Biochemist: A tyrosine sits on the tail of our target, an RNA polymerase sigma subunit from Bacillales, and a minibinder rests against it.

The target: MAGRPFTRGGFIIGVPKLSEPKQVRLLLSDIHALQARANSGDYTAVDVLVDLGAAIKQANLTRRQREALHYVYVRDMTQSAAAAEMGSRQQRVADYVAGAEQKIADVYYYWAGHKEGYDV

The starting binder: SIAGLHTEMARRVDGMSDPKEQIAAMADFIAVNKEKGRLSFEAKKQLKNLLDEMKEALDDNPSDEAAAEEIKKLVRERAQWFLENQ

Computed backbone of the complex, before any changes:
Amino acid sequence: MAGRPFTRGGFIIGVPKLSEPKQVRLLLSDIHALQARANSGDYTAVDVLVDLGAAIKQANLTRRQREALHYVYVRDMTQSAAAAEMGSRQQRVADYVAGAEQKIADVYYYWAGHKEGYDV
Amino acid sequence: SIAGLHTEMARRVDGMSDPKEQIAAMADFIAVNKEKGRLSFEAKKQLKNLLDEMKEALDDNPSDEAAAEEIKKLVRERAQWFLENQ
Repeated sequence: MAGRPFTRGGFIIGVPKLSEPKQVRLLLSDIHALQARANSGDYTAVDVLVDLGAAIKQANLTRRQREALHYVYVRDMTQSAAAAEMGSRQQRVADYVAGAEQKIADVYYYWAGHKEGYDV
Repeated sequence: SIAGLHTEMARRVDGMSDPKEQIAAMADFIAVNKEKGRLSFEAKKQLKNLLDEMKEALDDNPSDEAAAEEIKKLVRERAQWFLENQ
């Protein structure tokens, strides 16, 4: 999976630059709709979700980054509500989410053939 | 080894009471070992992740004392994890 040429879900058709954190954010915002499509046999949605799962695994997120993504995108909580669950402040949750999105985007950047940008 | 690197850092940070010094020590440890060619890609990645978590601990605790104690626990637990999963 990692290092492959492009797939429909992680590249040009319909999702042009997952190497940008804004695009990762938009993808994560759509995760439940993607899951519903995948459950209905839409193999494009399946491919997108498989790639996203691999990117998250390779991103090596901190524990707090993983928790923040879970609360905000999987549980559909506001950042303030996620902060309450995490014992943190809303701005810290925003920082965790933004950091996670950047790390995931960096994985997609590497997969697009830009190894020097992922060296660290 | 990854476990050995984390174990050494656990020993060092356990002797420190200032979280900024703990963080600086980890950053320096990464830099020195990278310069000496002692860090595989995976070892560097894992140490940098731990450094990020140490910085989060500093930012999220109400005092330097609490942050330093969390950092000690975090690094110790990570070192233990790598020892158990070698």

Where do they meet?

Structural biologist: Along the binder's third helix. Its Phe41 touches that tyrosine, Tyr118, while its acidic residues face the target's Arg64, Arg92 and Lys103. All structures and outcomes here are computed, not measured.

Biochemist: What does D60E do at that helix's end?

Structural biologist: Computed binding goes up, making this design the incumbent. Asp60 forms salt bridges with the target's Arg64 and Arg92. The longer glutamate instead lies against Arg64 and Tyr96, keeps a hydrogen bond to Tyr96 and adds one to Ser88. Extra reach may explain the gain.

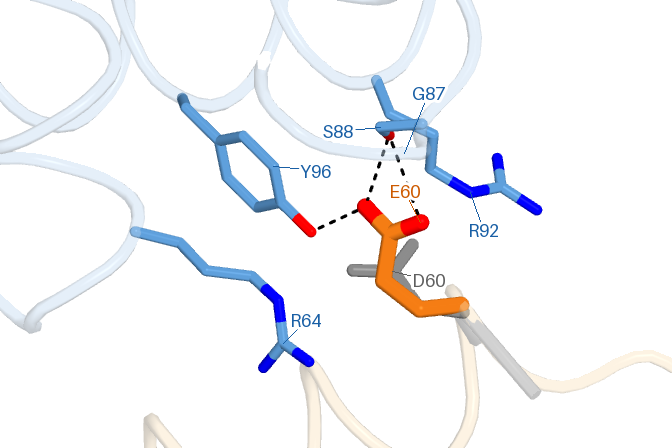
D60E near the target's Arg64, Ser88, Arg92 and Tyr96, with the old side chain gray, the new orange and target residues blue. Each close-up shows one of several predicted models, with close polar atoms joined by dashes; some don't hold up in repeat predictions, and the text doesn't count them.

Biochemist: And E53Q, mid-helix?

Structural biologist: It scores below the incumbent. Glu53 touches the target's Thr62 and hydrogen-bonds to its Arg63 backbone. Glutamine loses that bond and only grazes Thr62, and the binder shifts.

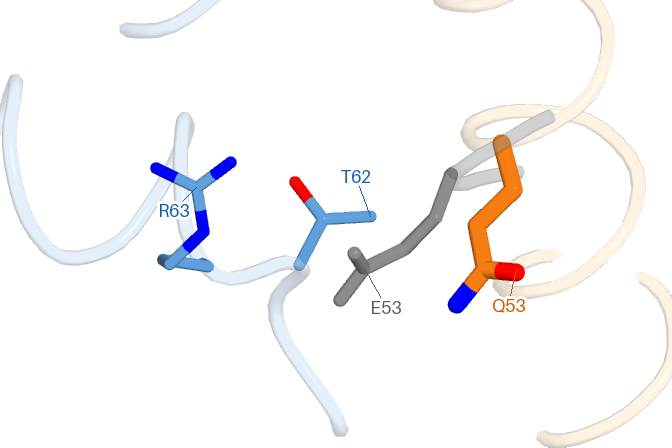
E53Q beside the target's Thr62 and Arg63.

Biochemist: What about E70K, on the fourth helix?

Structural biologist: It underperforms in silico. Glu70 pairs with the target's Arg64, whereas lysine finds no steady partner and may be repelled. The binder moves, and its Glu60 loses hydrogen bonds.

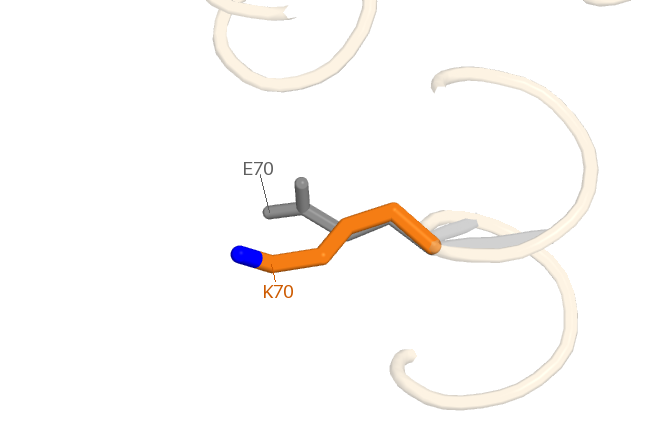
E70K, with the old binder overlaid on the new pose and no target residue close enough to draw.

Biochemist: How does K45Y+E56Y fare?

Structural biologist: Computed binding drops sharply, with no reliable placement on the target. In the incumbent, Lys45 touches the target's Asn60 and Val120, while Glu56 hydrogen-bonds to Thr62 and nestles against Thr62, Arg64 and Tyr96. This design cannot separate the two replacements' effects.

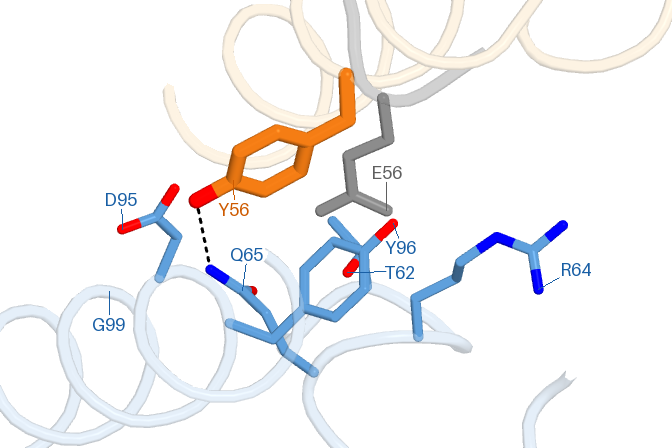
E56Y among the target's Thr62, Arg64, Gln65 and Tyr96.

Biochemist: And E53T?

Structural biologist: It scores below the incumbent. The short threonine hardly reaches the target's Thr62 and misses the Arg63 backbone, and the pose shifts again.

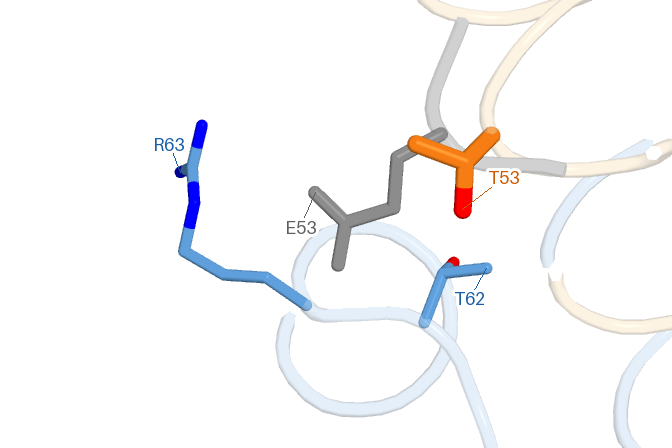
E53T beside the target's Thr62 and Arg63.

Biochemist: What happens with E56H?

Structural biologist: It underperforms badly in silico, leaving the pose uncertain. A mostly neutral ring probably cannot reproduce glutamate's hydrogen bond to the target's Thr62 and its fit beside the positive Arg64.

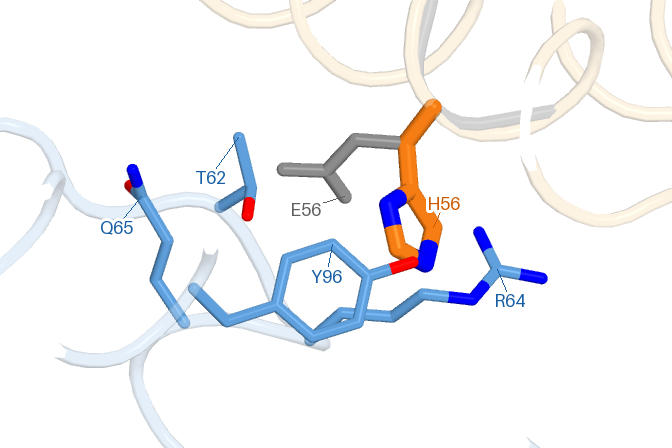
E56H overlaid on the earlier pose, near the target's Thr62, Arg64 and Tyr96.

Biochemist: And E56Y alone?

Structural biologist: Computed binding falls steeply, again without a dependable pose. Displacing Glu56 from between the target's Thr62, Arg64 and Tyr96 is enough to account for the earlier pair's drop, so K45Y remains unjudged.

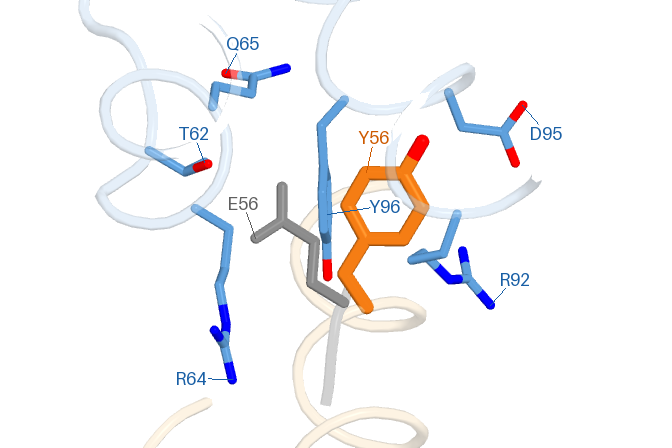
E56Y near the target's Thr62, Arg64, Arg92 and Tyr96.

Biochemist: What of E56W+E60R?

Structural biologist: It scores far below the incumbent and has no trustworthy pose. Both glutamates that touch the target's Arg64 and Tyr96 are gone. Bulk and charge repulsion are plausible causes, though neither is isolated.

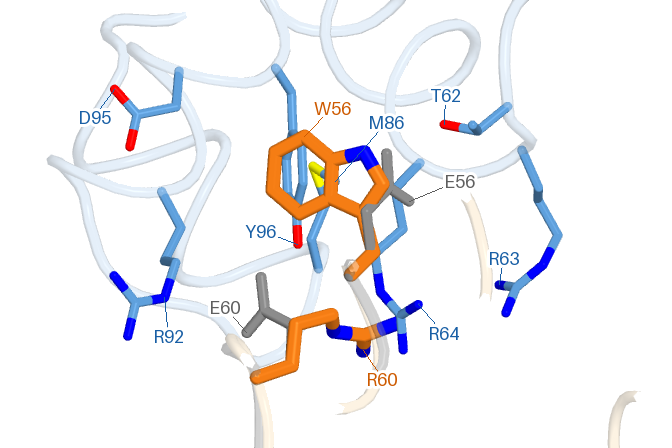
E56W+E60R overlaid on the earlier pose, near the target's Thr62, Arg64, Arg92 and Tyr96.

Biochemist: How about E53Y?

Structural biologist: Computed binding goes down. Tyrosine still touches the target's Thr62, but the binder shifts. Like glutamine and threonine, it lacks the Arg63 backbone bond, suggesting that the carboxylate helps hold this pose.

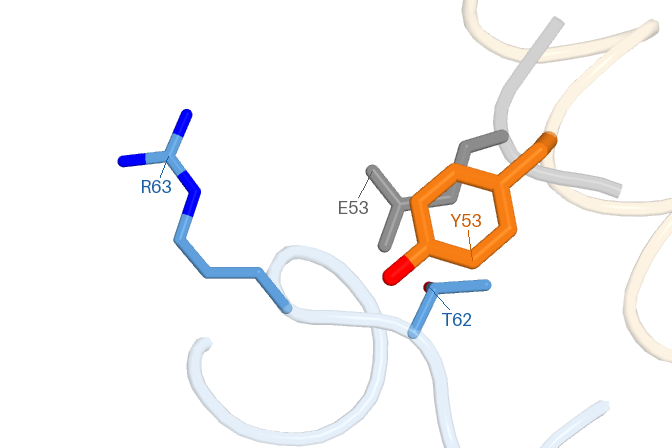
E53Y beside the target's Thr62 and Arg63.

Biochemist: And K44Y, early in the third helix?

Structural biologist: It outperforms the incumbent in silico and takes its place. Lysine's salt bridge to the target's Asp119 gives way to a ring against Tyr118 and a hydrogen bond to Asp106. Tyrosine plausibly suits this spot by offering both a flat face and a hydroxyl.

The pose shifts too. The binder's Lys34 reaches Tyr118 and its Leu39 makes a backbone hydrogen bond with Asp119, while its Glu60 loses the Ser88 bond.

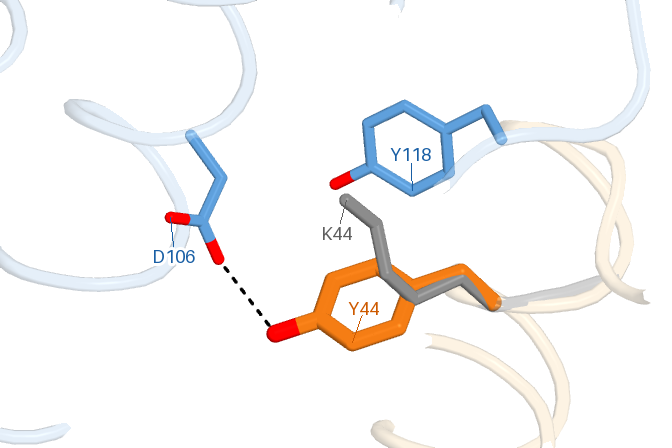
K44Y with the target's Asp106 and Tyr118, the old binder overlaid on the new pose.

Biochemist: What does K34E do on the second helix?

Structural biologist: Computed binding is essentially unchanged, so Lys34 stays. Glutamate also rests on the target's Tyr118 and adds Gly117, suggesting that charge matters little here.

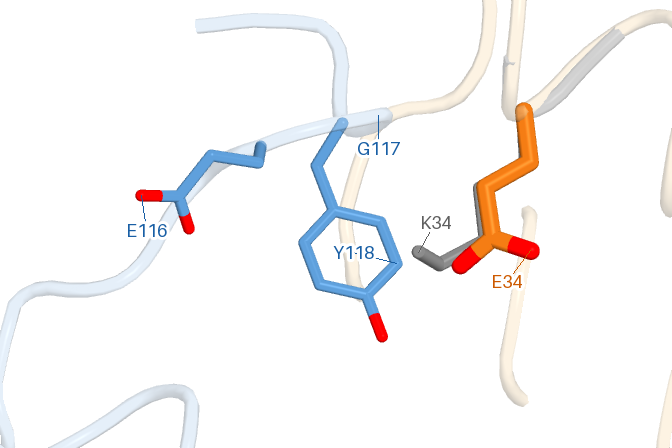
K34E beside the target's Glu116, Gly117 and Tyr118.

Biochemist: And D28E+K45I?

Structural biologist: The pair scores above the incumbent, and both replacements carry forward. Binder position 28 has no steady target contact either way. Lys45 bonds to the target's Gln58 backbone and touches Asn60, whereas isoleucine sits against Ala59. The binder's Gln46 also gains a hydrogen bond to Asn60. Nonpolar packing may help, but neither replacement can take sole credit.

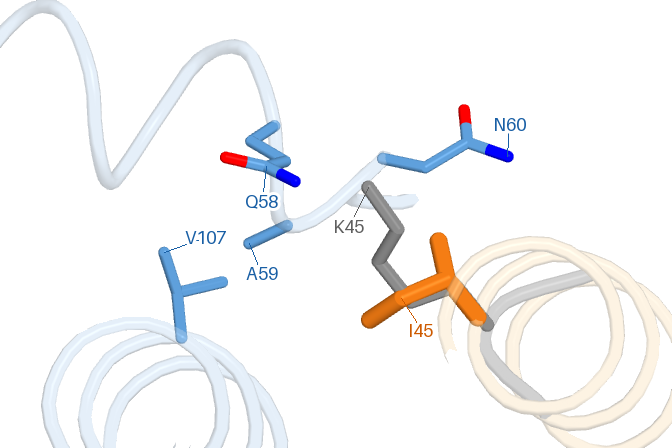
K45I near the target's Gln58, Ala59, Asn60 and Val107.

Biochemist: What about D52H, mid-helix?

Structural biologist: Computed binding plunges, and no convincing pose emerges. Asp52 hydrogen-bonds to the target's Gln65 and forms a salt bridge with Lys103. Histidine is larger and lacks the negative charge, so it probably cannot serve both partners.

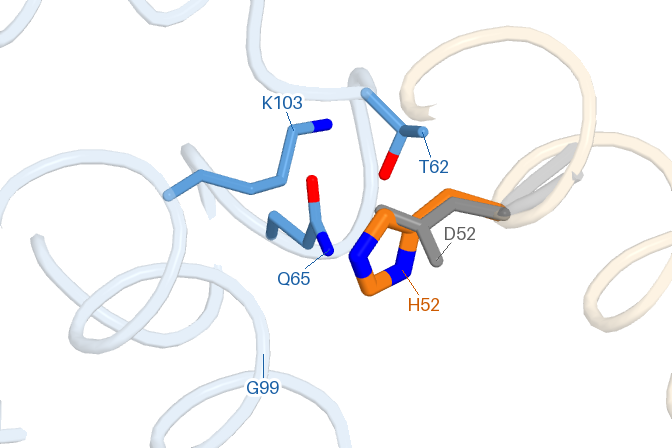
D52H overlaid on the earlier pose, near the target's Gln65 and Lys103.

Biochemist: And E53Q+E60D?

Structural biologist: It scores level with the incumbent, which stays. Gln53 only brushes the target's Thr62, and Asp60 keeps the salt bridge that Glu60 now makes with Arg64. The glutamates have already lost their bonds to the target's Arg63 and Ser88, which may be why the earlier preferences don't show, although the replacements could offset each other.

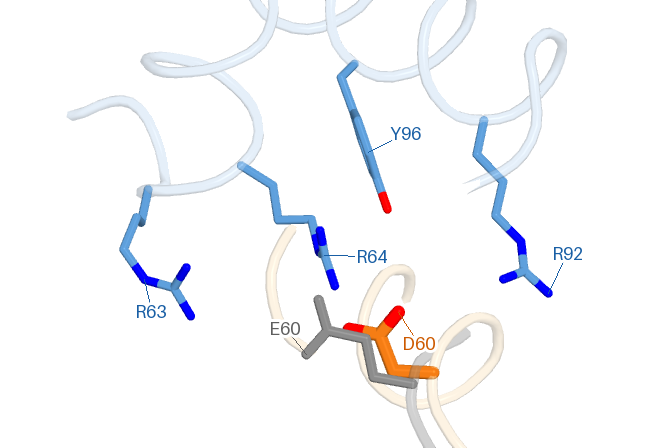
E60D near the target's Arg64, Arg92 and Tyr96.

Biochemist: How does E60K do?

Structural biologist: It underperforms in silico. The salt bridge to the target's Arg64 disappears, and lysine holds no lasting contact, plausibly because like charges repel.

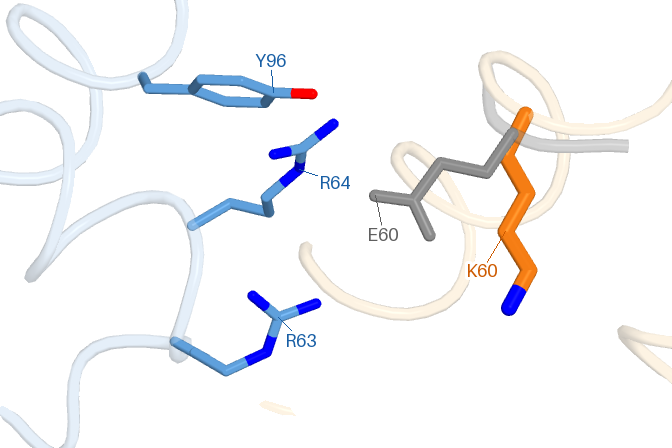
E60K near the target's Arg63, Arg64 and Tyr96.

Biochemist: And N49H, also on the third helix?

Structural biologist: Computed binding goes down. Histidine keeps asparagine's packing and backbone hydrogen bond with the target's Asn60, and also touches Thr62, which the binder's Glu53 lets go. Crowding is possible, but the contacts don't clearly explain the loss.

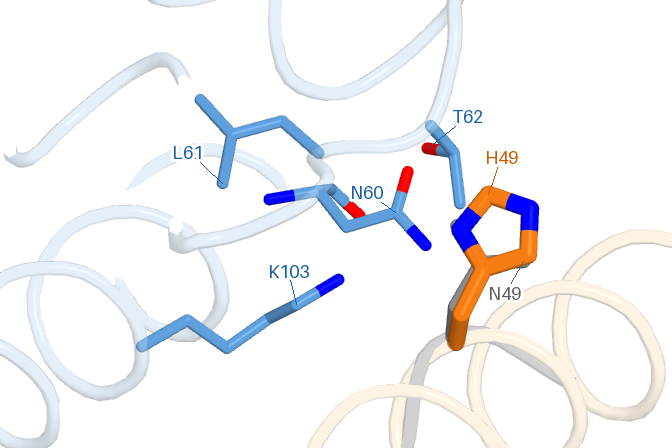
N49H beside the target's Asn60, Leu61 and Thr62.

Biochemist: What about E60Q?

Structural biologist: It scores about even, and the incumbent stands. Glutamine gives up the salt bridge and scarcely meets the target's Arg64. That bridge therefore looks dispensable, and lysine's penalty more likely comes from its positive charge.

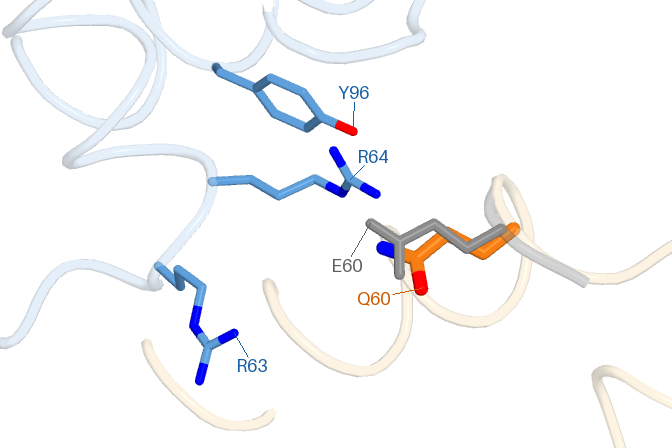
E60Q near the target's Arg63, Arg64 and Tyr96.

Biochemist: Which design comes out best overall?

Structural biologist: The one carrying D28E+K44Y+K45I+D60E. It scores far above the start, with a confidently predicted interface.

Its sequence: SIAGLHTEMARRVDGMSDPKEQIAAMAEFIAVNKEKGRLSFEAYIQLKNLLDEMKEALDENPSDEAAAEEIKKLVRERAQWFLENQ

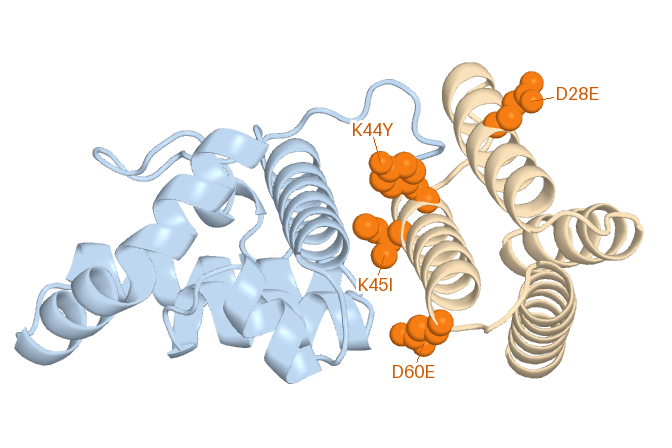
The final complex, with the target pale blue, the binder pale orange and side chains that differ from the start as orange spheres.

Biochemist: So what does this target want from a binder?

Structural biologist: The predictions favor a helix with two central acids: Asp52 against the target's Gln65 and Lys103, and Glu56 among its Thr62, Arg64 and Tyr96. Toward the tail they favor aromatics, with the binder's Tyr44 on Asp106 and Tyr118. Its Phe41, never varied, lies on Val107, Tyr110 and Tyr118.

Between these patches, the binder's compact Asn49 suits the target's Asn60 backbone, and Ile45 fits against Ala59, though its benefit is not isolated. Glutamate is the safest choice at binder position 53, while 60 accepts an acid or glutamine and 34 takes either charge. The predictions argue against rings at 49, 52 and 56, and against positive charge at 60 or 70, facing the target's Arg64.